Biochemist: The target is a SEC-C domain-containing protein from Bacillota, possibly a single domain of it: MAIYNDWQNLVENLTEEQSDYFRREYYDKEEALYKVVLGMYPKPLEGRFDQLCDEYDFEPVMFCGFIDGINSSLKTPYEMKKIRINSRLKFELDYEALYYNMLEAKADWLYNLPEWDAILSSEQRRAIVRKRNEEKRAVSTKIDRNAPCPCGSGKKYKKCCGANV

The starting nanobody, numbered sequentially rather than by an antibody scheme, is: QVQLQESGGGLVQAGGSLRLSCAVSGSVSRIIAMGWYRQAPGKQREFVASITSRGNIKYRDSVKGRFTISRDNAKNTVYLQMNSLKPEDTAVYYCNARDYRGGPGFRIDTYWGQGTQVTVSS

Predicted structure:
């Protein structure tokens, strides 16, 4: 049975109150593991699923959530439904993608980690921020001016978020 | 931004039926649950029904057997078929959607619609 199904069930059944509490608990463990992952640059963190859980104090369901979160930043993403307690994992990262994805998630506790200094220079990180901001401007510009605004106001884009474009 | 638009409300006689729909538009990642809530004047908003992307369905006891929630995953649309309507079902019906945003520092965002009036006359 796939551990990923247990993760999906967990997150889909959280109340708003439980979600806030759960996210704080999860974020602490996630941050600690990202410090390890970044600190090992350029060497990938690797090991058996169950051994990594024990070493880094993750319950299996939460660790599956961690893998789900880092997956889009791996050079070769895992098939989440095939991951088992005895699976051998190797986190070979695209570090620019990881930084970009941390920005997209608004995870300032992750993209501000000092461990980034040995991986991406301040200049490289600023370039990624500029690229992301430019992509956001381009998307706003391409929105149909008469279409409903994506912010949910009910106004036309040109009369809402698009007024200053 | 994400928008939820309810439709299908109106005035109906007791014993009648209505079908509500709620479509999600905008930049969503993965809608993991959608649901219906209602609020009568002077009362607190109350849960009516929910459906998850994996098919788990829940109902408020007072609507079981009369209301049916369903979802069209391809359209990110949820429906509420309301049969055997009673005057006590009169309320503004709101839909919501929970959006799972994966990645580092995952998020679950909750979005609400503007509501649609359902009035059941005796």
């Amino acid at each position: 049975m796939a551990i990923y199904n247990d993760w999906q069930n967990l997150v889909e059944n959280l109340t708003e109150e439980q979600s806030d509490y759960f996210r704080r608990e999860y974020y602490d463990k996630e941050e600690a593991l990202y410090k390890v992952v970044l600190g090992m640059y350029p060497k990938p963190l690797e090991g058996r699923f169950d051994q990594l859980c024990d070493e880094y104090d993750f319950e299996p369901v939460m660790f599956c959530g961690f893998i789900d979160g880092i997956n889009s930043s791996l050079k070769t993403p895992y098939e989440m439904k095939k991951i088992r307690i005895n699976s051998r994992l190797k986190f070979e990262l695209d570090y620019e993608a990881l930084y970009y994805n941390m920005l997209e998630a608004k995870a300032d506790w992750l993209y501000n980690l000092p461990e980034w200094d040995a991986i991406l220079s301040s200049e490289q990180r600023r370039a990624i921020v500029r690229k992301r901001n430019e992509e956001k401007r381009a998307v706003s510009t391409k929105i149909d001016r008469n279409a409903p605004c994506p912010c949910g106001s009910g106004k036309k884009y040109k009369k809402c978020c698009g007024a200053n474009v | 931004q994400v928008q939820l638009q309810e439709s299908g409300g109106g005035l109906v006689q007791a014993g009648g039926s209505l079908r509500l729909s709620c479509a999600v538009s905008g930049s969503v990642s993965r809608i993991i649950a959608m649901g219906w809530y209602r609020q009568a004047p002077g009362k607190q908003r109350e849960f009516v029904a929910s459906i998850t992307s994996r098919g788990n369905i829940k109902y408020r006891d007072s609507v079981k057997g009369r209301f049916t929630i369903s979802r069209d995953n391809a359209k990110n649309t949820v429906y509420l078929q309301m049969n055997s309507l009673k005057p006590e079902d009169t309320a503004v019906y709101y839909c919501n959607a929970r959006d799972y945003r994966g990645g580092p520092g995952f998020r679950i965002d909750t979005y609400w619609g503007q509501g649609t009036q359902v009035t059941v006359s005796s």

Structural biologist: Every structure and binding change here is a computer prediction, not a measurement.

Biochemist: After Gly102Pro in the binder's CDR3, does it bind more or less avidly?

Structural biologist: More avidly, the prediction suggests. Glycine has no lasting contact, whereas proline rests against target Asp68 and may stiffen the loop. That seems to outweigh losing a hydrogen bond from binder Arg98 and a contact from binder Phe106. The mutation stays.

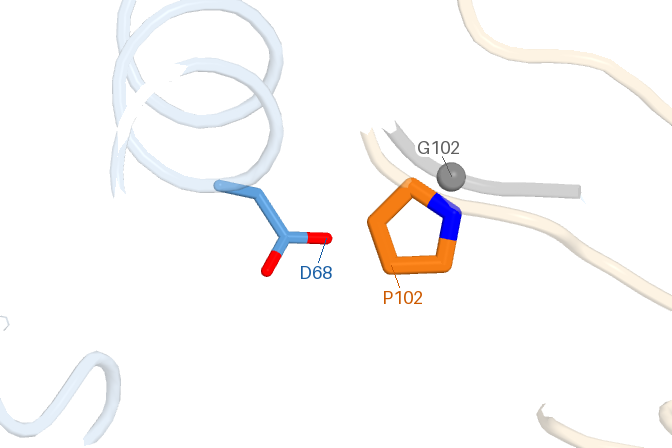
Gly102Pro beside target Asp68, with old side chains gray, new ones orange and target residues blue. The close-ups each come from a single predicted structure, whose polar contacts are dashed; some don't hold up in repeat predictions, and the text doesn't count them.

Biochemist: Would Arg30Trp + Ile32Arg + Arg54Asn, in CDR1 and CDR2, be worth keeping?

Structural biologist: No, predicted binding declines. Trp30 loses arginine's hydrogen bond to target Tyr4, and Arg32 touches target Glu12 but no longer Val11. Asn54 trades a hydrogen bond to target Asn9 for one to Glu12. Any of these could contribute.

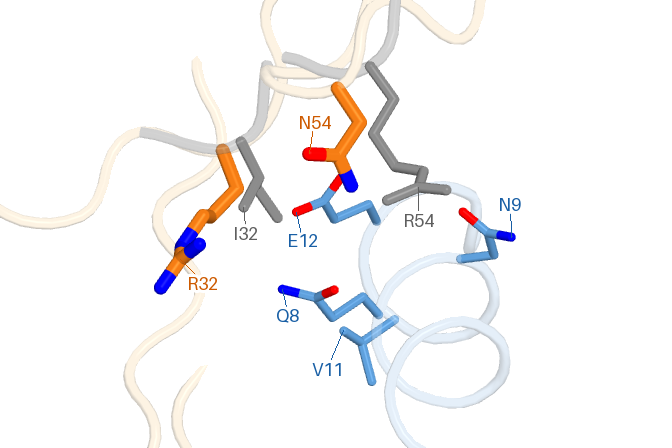
Arg54Asn and Ile32Arg with target Gln8, Asn9, Val11 and Glu12.

Biochemist: Would you expect Asn56Leu + Arg98Val + Gly105Trp to help engagement?

Structural biologist: No, modelled engagement seems unaffected. In CDR3, Trp105 adds contacts with target Tyr27 and Trp109, but Val98 gives up a hydrogen bond to the backbone of target Leu14. CDR2's position 56 hardly participates. Gain and loss may cancel, and none of these is kept.

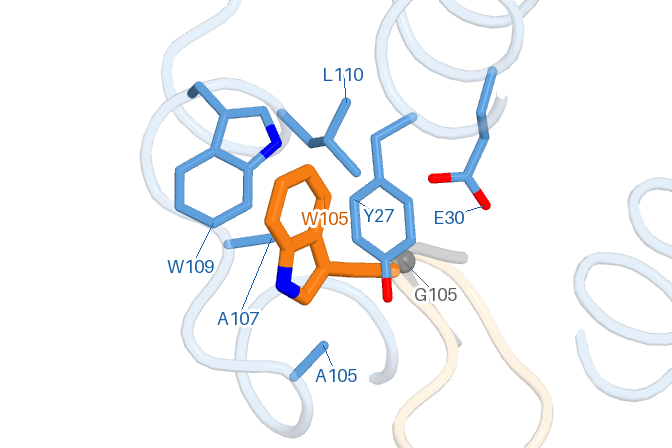
Gly105Trp with target Tyr27, Glu30, Trp109 and their neighbors.

Biochemist: Ile32Val + Gly105Gln: good idea or bad for binding?

Structural biologist: Good idea; predicted affinity rises. Gln105 keeps glycine's backbone hydrogen bond to target Glu30, adds side-chain bonds to Glu30 and Trp109, and lies against Tyr27, Ala107 and Leu110. The shorter Val32 retains target Glu12 but loses Val11. Glutamine's reach and polar tip probably help, though its effect isn't isolated. Both join Pro102 in the best design so far.

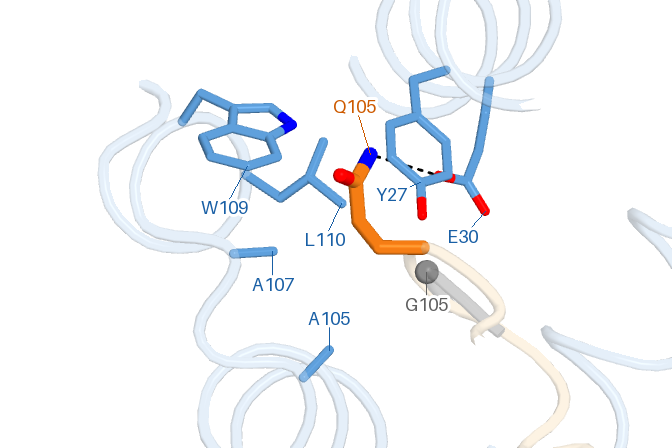
Gly105Gln among target Tyr27, Glu30, Ala107, Trp109 and Leu110.

Biochemist: With Gly103Ala + Pro104Phe + Asp109Glu, all in CDR3, is binding stronger or weaker?

Structural biologist: Apparently neither; the prediction is about level. Phe104 extends proline's contacts with target Tyr34, Asn101 and Met102 to Leu98, Ala105, Ala107 and Leu110, and its backbone bonds to Glu30. Ala103 meets target Gly69, while binder position 109 stays uninvolved. Binder Val32 and Gln105 lose contacts, perhaps offsetting the gains. The candidate is set aside.

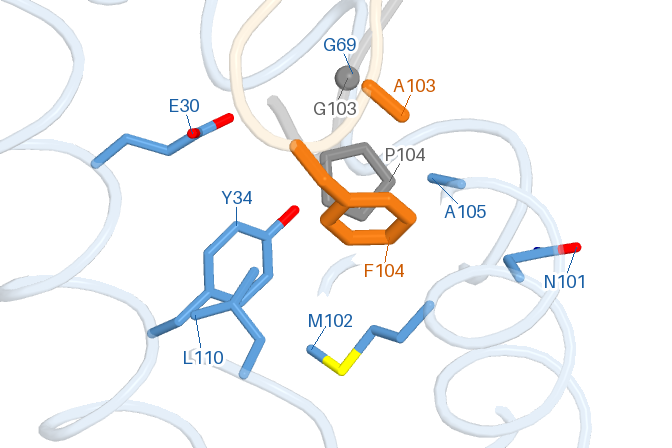
Pro104Phe and Gly103Ala near target Tyr34, Gly69, Met102 and Leu110.

Biochemist: Is Val28Phe + Pro104Phe + Thr110Asp worth adopting?

Structural biologist: Yes, computed binding improves. Phe104 again spreads across the largely hydrophobic patch around target Tyr34, Leu98, Met102 and Leu110, a natural setting for an aromatic ring, although binder Gln105 loses some contacts, including its side-chain bond to target Glu30. Binder positions 28 and 110 make no lasting contact before or after. Since Phe104 also appears in a neutral candidate, its companions seem to matter, in ways the contacts don't settle. All three carry forward.

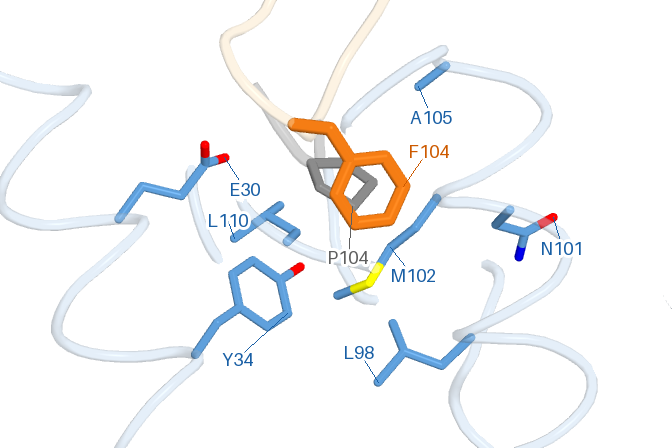
Pro104Phe with target Tyr34, Leu98, Asn101, Met102 and Leu110.

Biochemist: Should Ser27Gly + Ser53Asn + Gln105Leu help the binder engage?

Structural biologist: No, it is expected to hinder engagement. The binder settles differently, and Leu105 touches target Glu30, Tyr34 and Leu110, giving up Tyr27, Trp109 and the backbone bond to Glu30. Binder Gly27 stays clear of the target, and Asn53 only grazes its Glu12. Hydrophobic bulk alone may not be enough at 105.

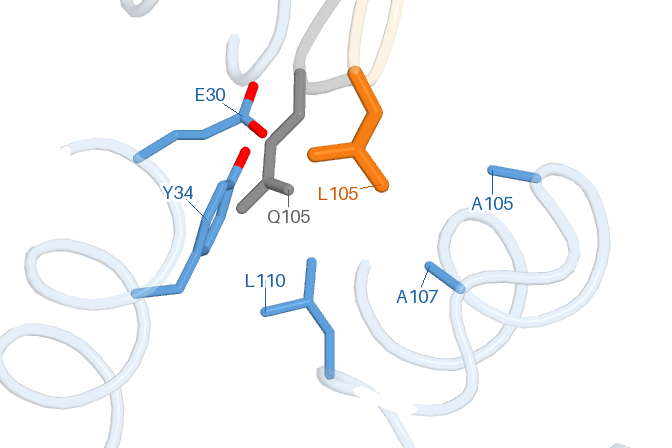
Gln105Leu near target Glu30, Tyr34 and Leu110, with the old binder laid onto the new pose.

Biochemist: What about Gly103Pro + Gln105Gly, good or bad?

Structural biologist: Bad; predicted binding drops. Pro103 reaches target Tyr26, Gly65 and Gly69, where glycine made only glancing contact. But Gly105 has no side chain to offer target Tyr27 and Trp109, and binder Phe104 loses its backbone bond to target Glu30. Either the missing glutamine or proline's constraint on the loop could be responsible.

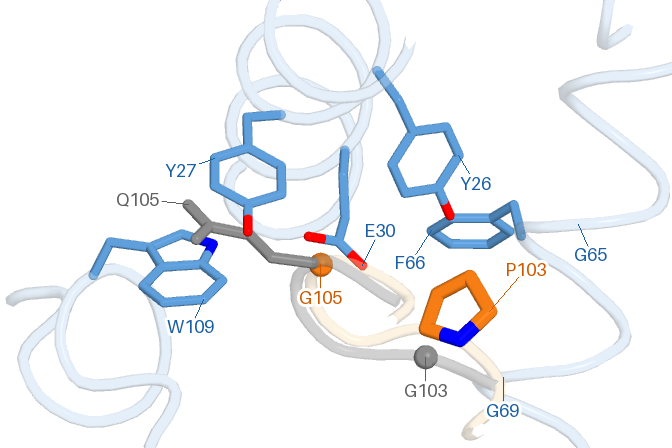
Gln105Gly and Gly103Pro with target Tyr26, Tyr27, Gly65, Gly69 and Trp109.

Biochemist: After Tyr100Ser in CDR3, does the nanobody hold on more or less avidly?

Structural biologist: Far less avidly, by the prediction. Tyrosine hydrogen-bonds to target Trp7 and Asp68 and nestles against both and Val11. Serine merely brushes Val11, and binder Arg98 and Phe106 lose contacts too. Serine has a hydroxyl, but presumably needs the ring's length and surface to bridge this site.

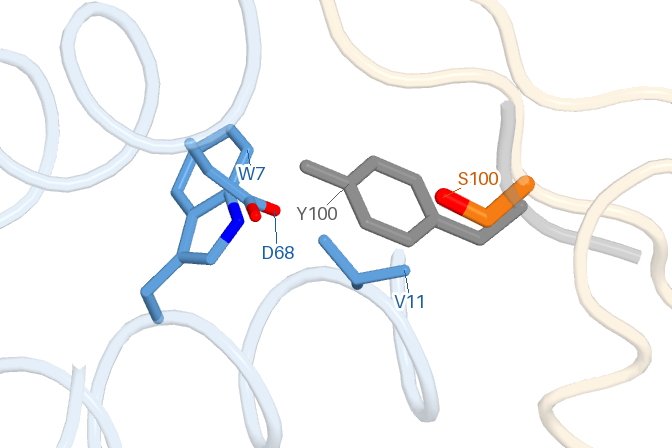
Tyr100Ser with target Trp7, Val11 and Asp68.

Biochemist: If Arg30Val + Ile108Trp were adopted, would it be worth keeping?

Structural biologist: No, modelled binding falls sharply. In the best design so far, Arg30 hydrogen-bonds to target Tyr4 and forms a salt bridge with Asp68, and valine does neither. In CDR3, Ile108 sits against target Val11 and Leu14, whereas tryptophan only skims Leu14 and Arg23. Lost charge pairing and a poorer fit are both plausible causes.

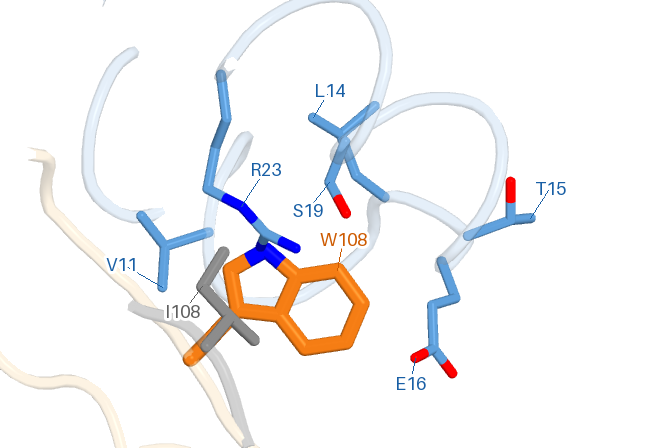
Ile108Trp near target Val11, Leu14 and Arg23.

Biochemist: Would you expect Arg54Tyr + Arg98Tyr to help?

Structural biologist: No, it should hinder engagement greatly. Tyr54 hydrogen-bonds to target Asn5 and Gln8, but loses arginine's bond to Asn9 and salt bridge with Glu12. Tyr98 touches target Thr15 instead of bonding to the backbone of Val11, Glu12 and Leu14. Arginine's charge and multiple hydrogen-bond donors seem suited to this helix end, though the two losses can't be separated.

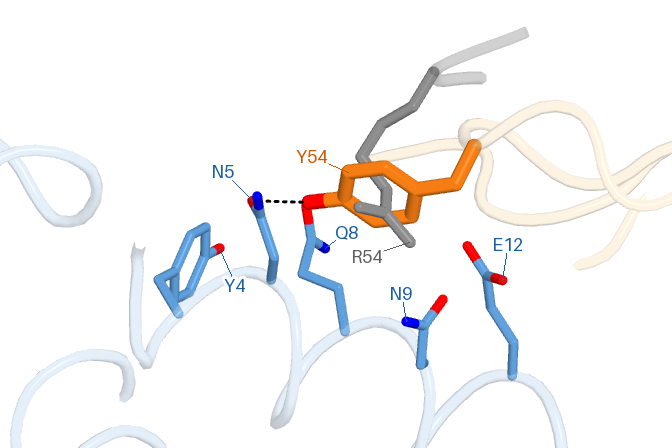
Arg54Tyr with target Asn5, Gln8, Asn9 and Glu12.

Biochemist: Val32Gln + Ser53Val: good or bad for binding?

Structural biologist: Bad; predicted affinity drops steeply. Gln32 touches target Val11 in place of Glu12, and binder position 53 has no lasting contact either way. Binder Phe104 gains target Ala107 but loses its bond to Glu30. These small changes don't explain so large a fall.

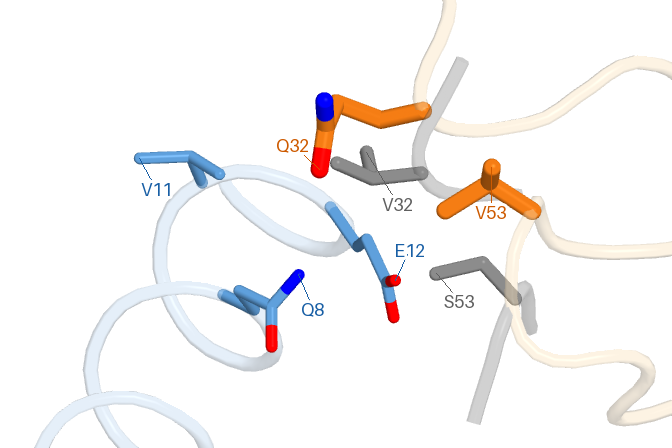
Val32Gln and Ser53Val near target Gln8, Val11 and Glu12.

Biochemist: With Thr52Lys + Tyr100Arg, is binding tighter or looser?

Structural biologist: Much looser, the prediction suggests. The original Thr52, in CDR2, rests against target Glu12, and Tyr100 bridges target Trp7 and Asp68. Positive charges near those acids sound attractive, but this candidate has no reliable modelled placement, so its contacts can't be read.

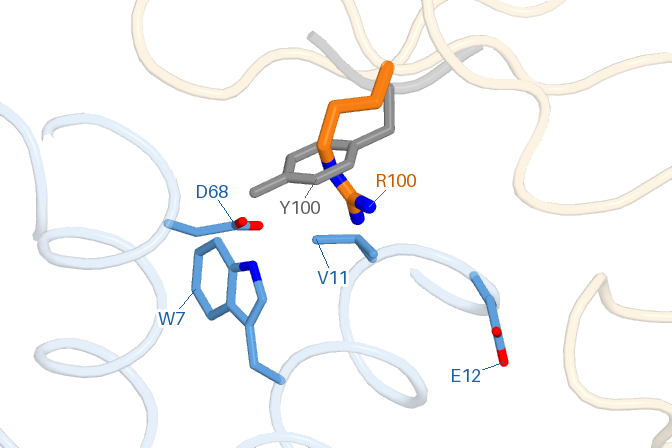
Tyr100Arg near target Trp7, Val11, Glu12 and Asp68, with the variant laid onto the earlier design's pose.

Biochemist: Would Tyr100Arg alone be worth keeping?

Structural biologist: No, computed binding declines heavily, and the placement is again uncertain. So this mutation is damaging by itself, which leaves the effect of Thr52Lys unknown. A possible salt bridge with target Asp68 apparently can't replace tyrosine's fit against Trp7 and Val11.

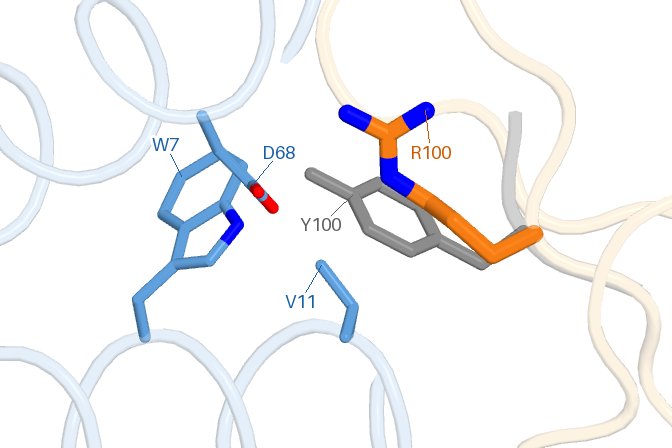
Tyr100Arg with target Trp7, Val11 and Asp68, with the variant laid onto the earlier design's pose.

Biochemist: Should Ser27Tyr + Tyr100His + Phe104Met help engagement?

Structural biologist: No, it is expected to hinder it badly. The binder repositions, and its previously uninvolved position 27 meets target Pro148, Cys149 and Pro150. His100 keeps only target Val11, and Met104 loses target Leu98 and the Glu30 bond. Binder Arg30 and Pro102 also let go of target Asp68. Given the serine and arginine results, losing Tyr100 is the likeliest cause.

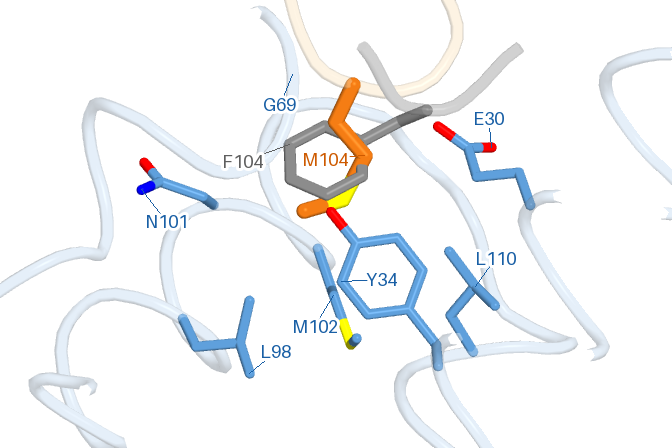
Phe104Met with target Glu30, Tyr34, Leu98, Met102 and Leu110.

Biochemist: Which design is best overall?

Structural biologist: The one carrying Val28Phe + Ile32Val + Gly102Pro + Pro104Phe + Gln105Gly's reverse, Gly105Gln, + Thr110Asp. It has a confidently modelled interface and is predicted to bind far better than the start: QVQLQESGGGLVQAGGSLRLSCAVSGSFSRIVAMGWYRQAPGKQREFVASITSRGNIKYRDSVKGRFTISRDNAKNTVYLQMNSLKPEDTAVYYCNARDYRPGFQFRIDDYWGQGTQVTVSS

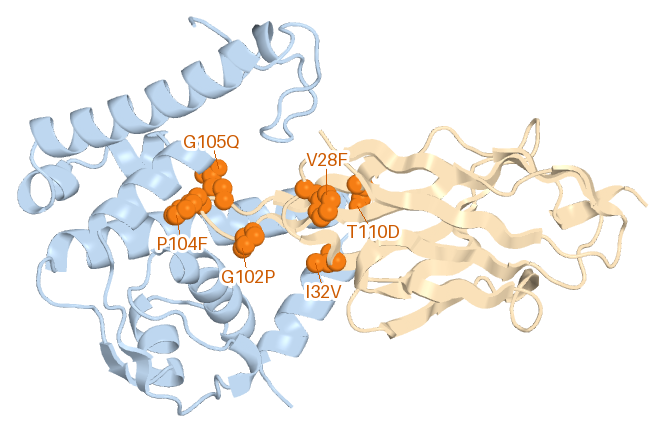
The final complex, with the target pale blue, the binder pale orange and side chains that differ from the start as orange spheres.

Biochemist: What does this target want from a binder?

Structural biologist: The predictions most clearly favor tyrosine at binder position 100, bridging target Trp7, Val11 and Asp68, with proline at 102 beside Asp68. Further along CDR3, they favor Phe104 on the patch around target Tyr34 and Met102, and Gln105 against target Tyr27 and Trp109, with both backbones bonding to Glu30. Binder Phe106, never varied, covers target Trp7, Phe22, Arg23 and Tyr26, and aliphatic Ile108 meets Val11 and Leu14.

They also favor keeping three binder arginines: Arg30 for target Tyr4 and Asp68, Arg54 for Asn9 and Glu12, and Arg98 for the backbone around Glu12. Compact Val32 and Thr52 flank that glutamate.

Above all, they argue against replacing Tyr100. More tentatively, since these mutations come in groups, they disfavor removing those arginines, long polar side chains at 32, tryptophan at 108, and leucine or glycine at 105.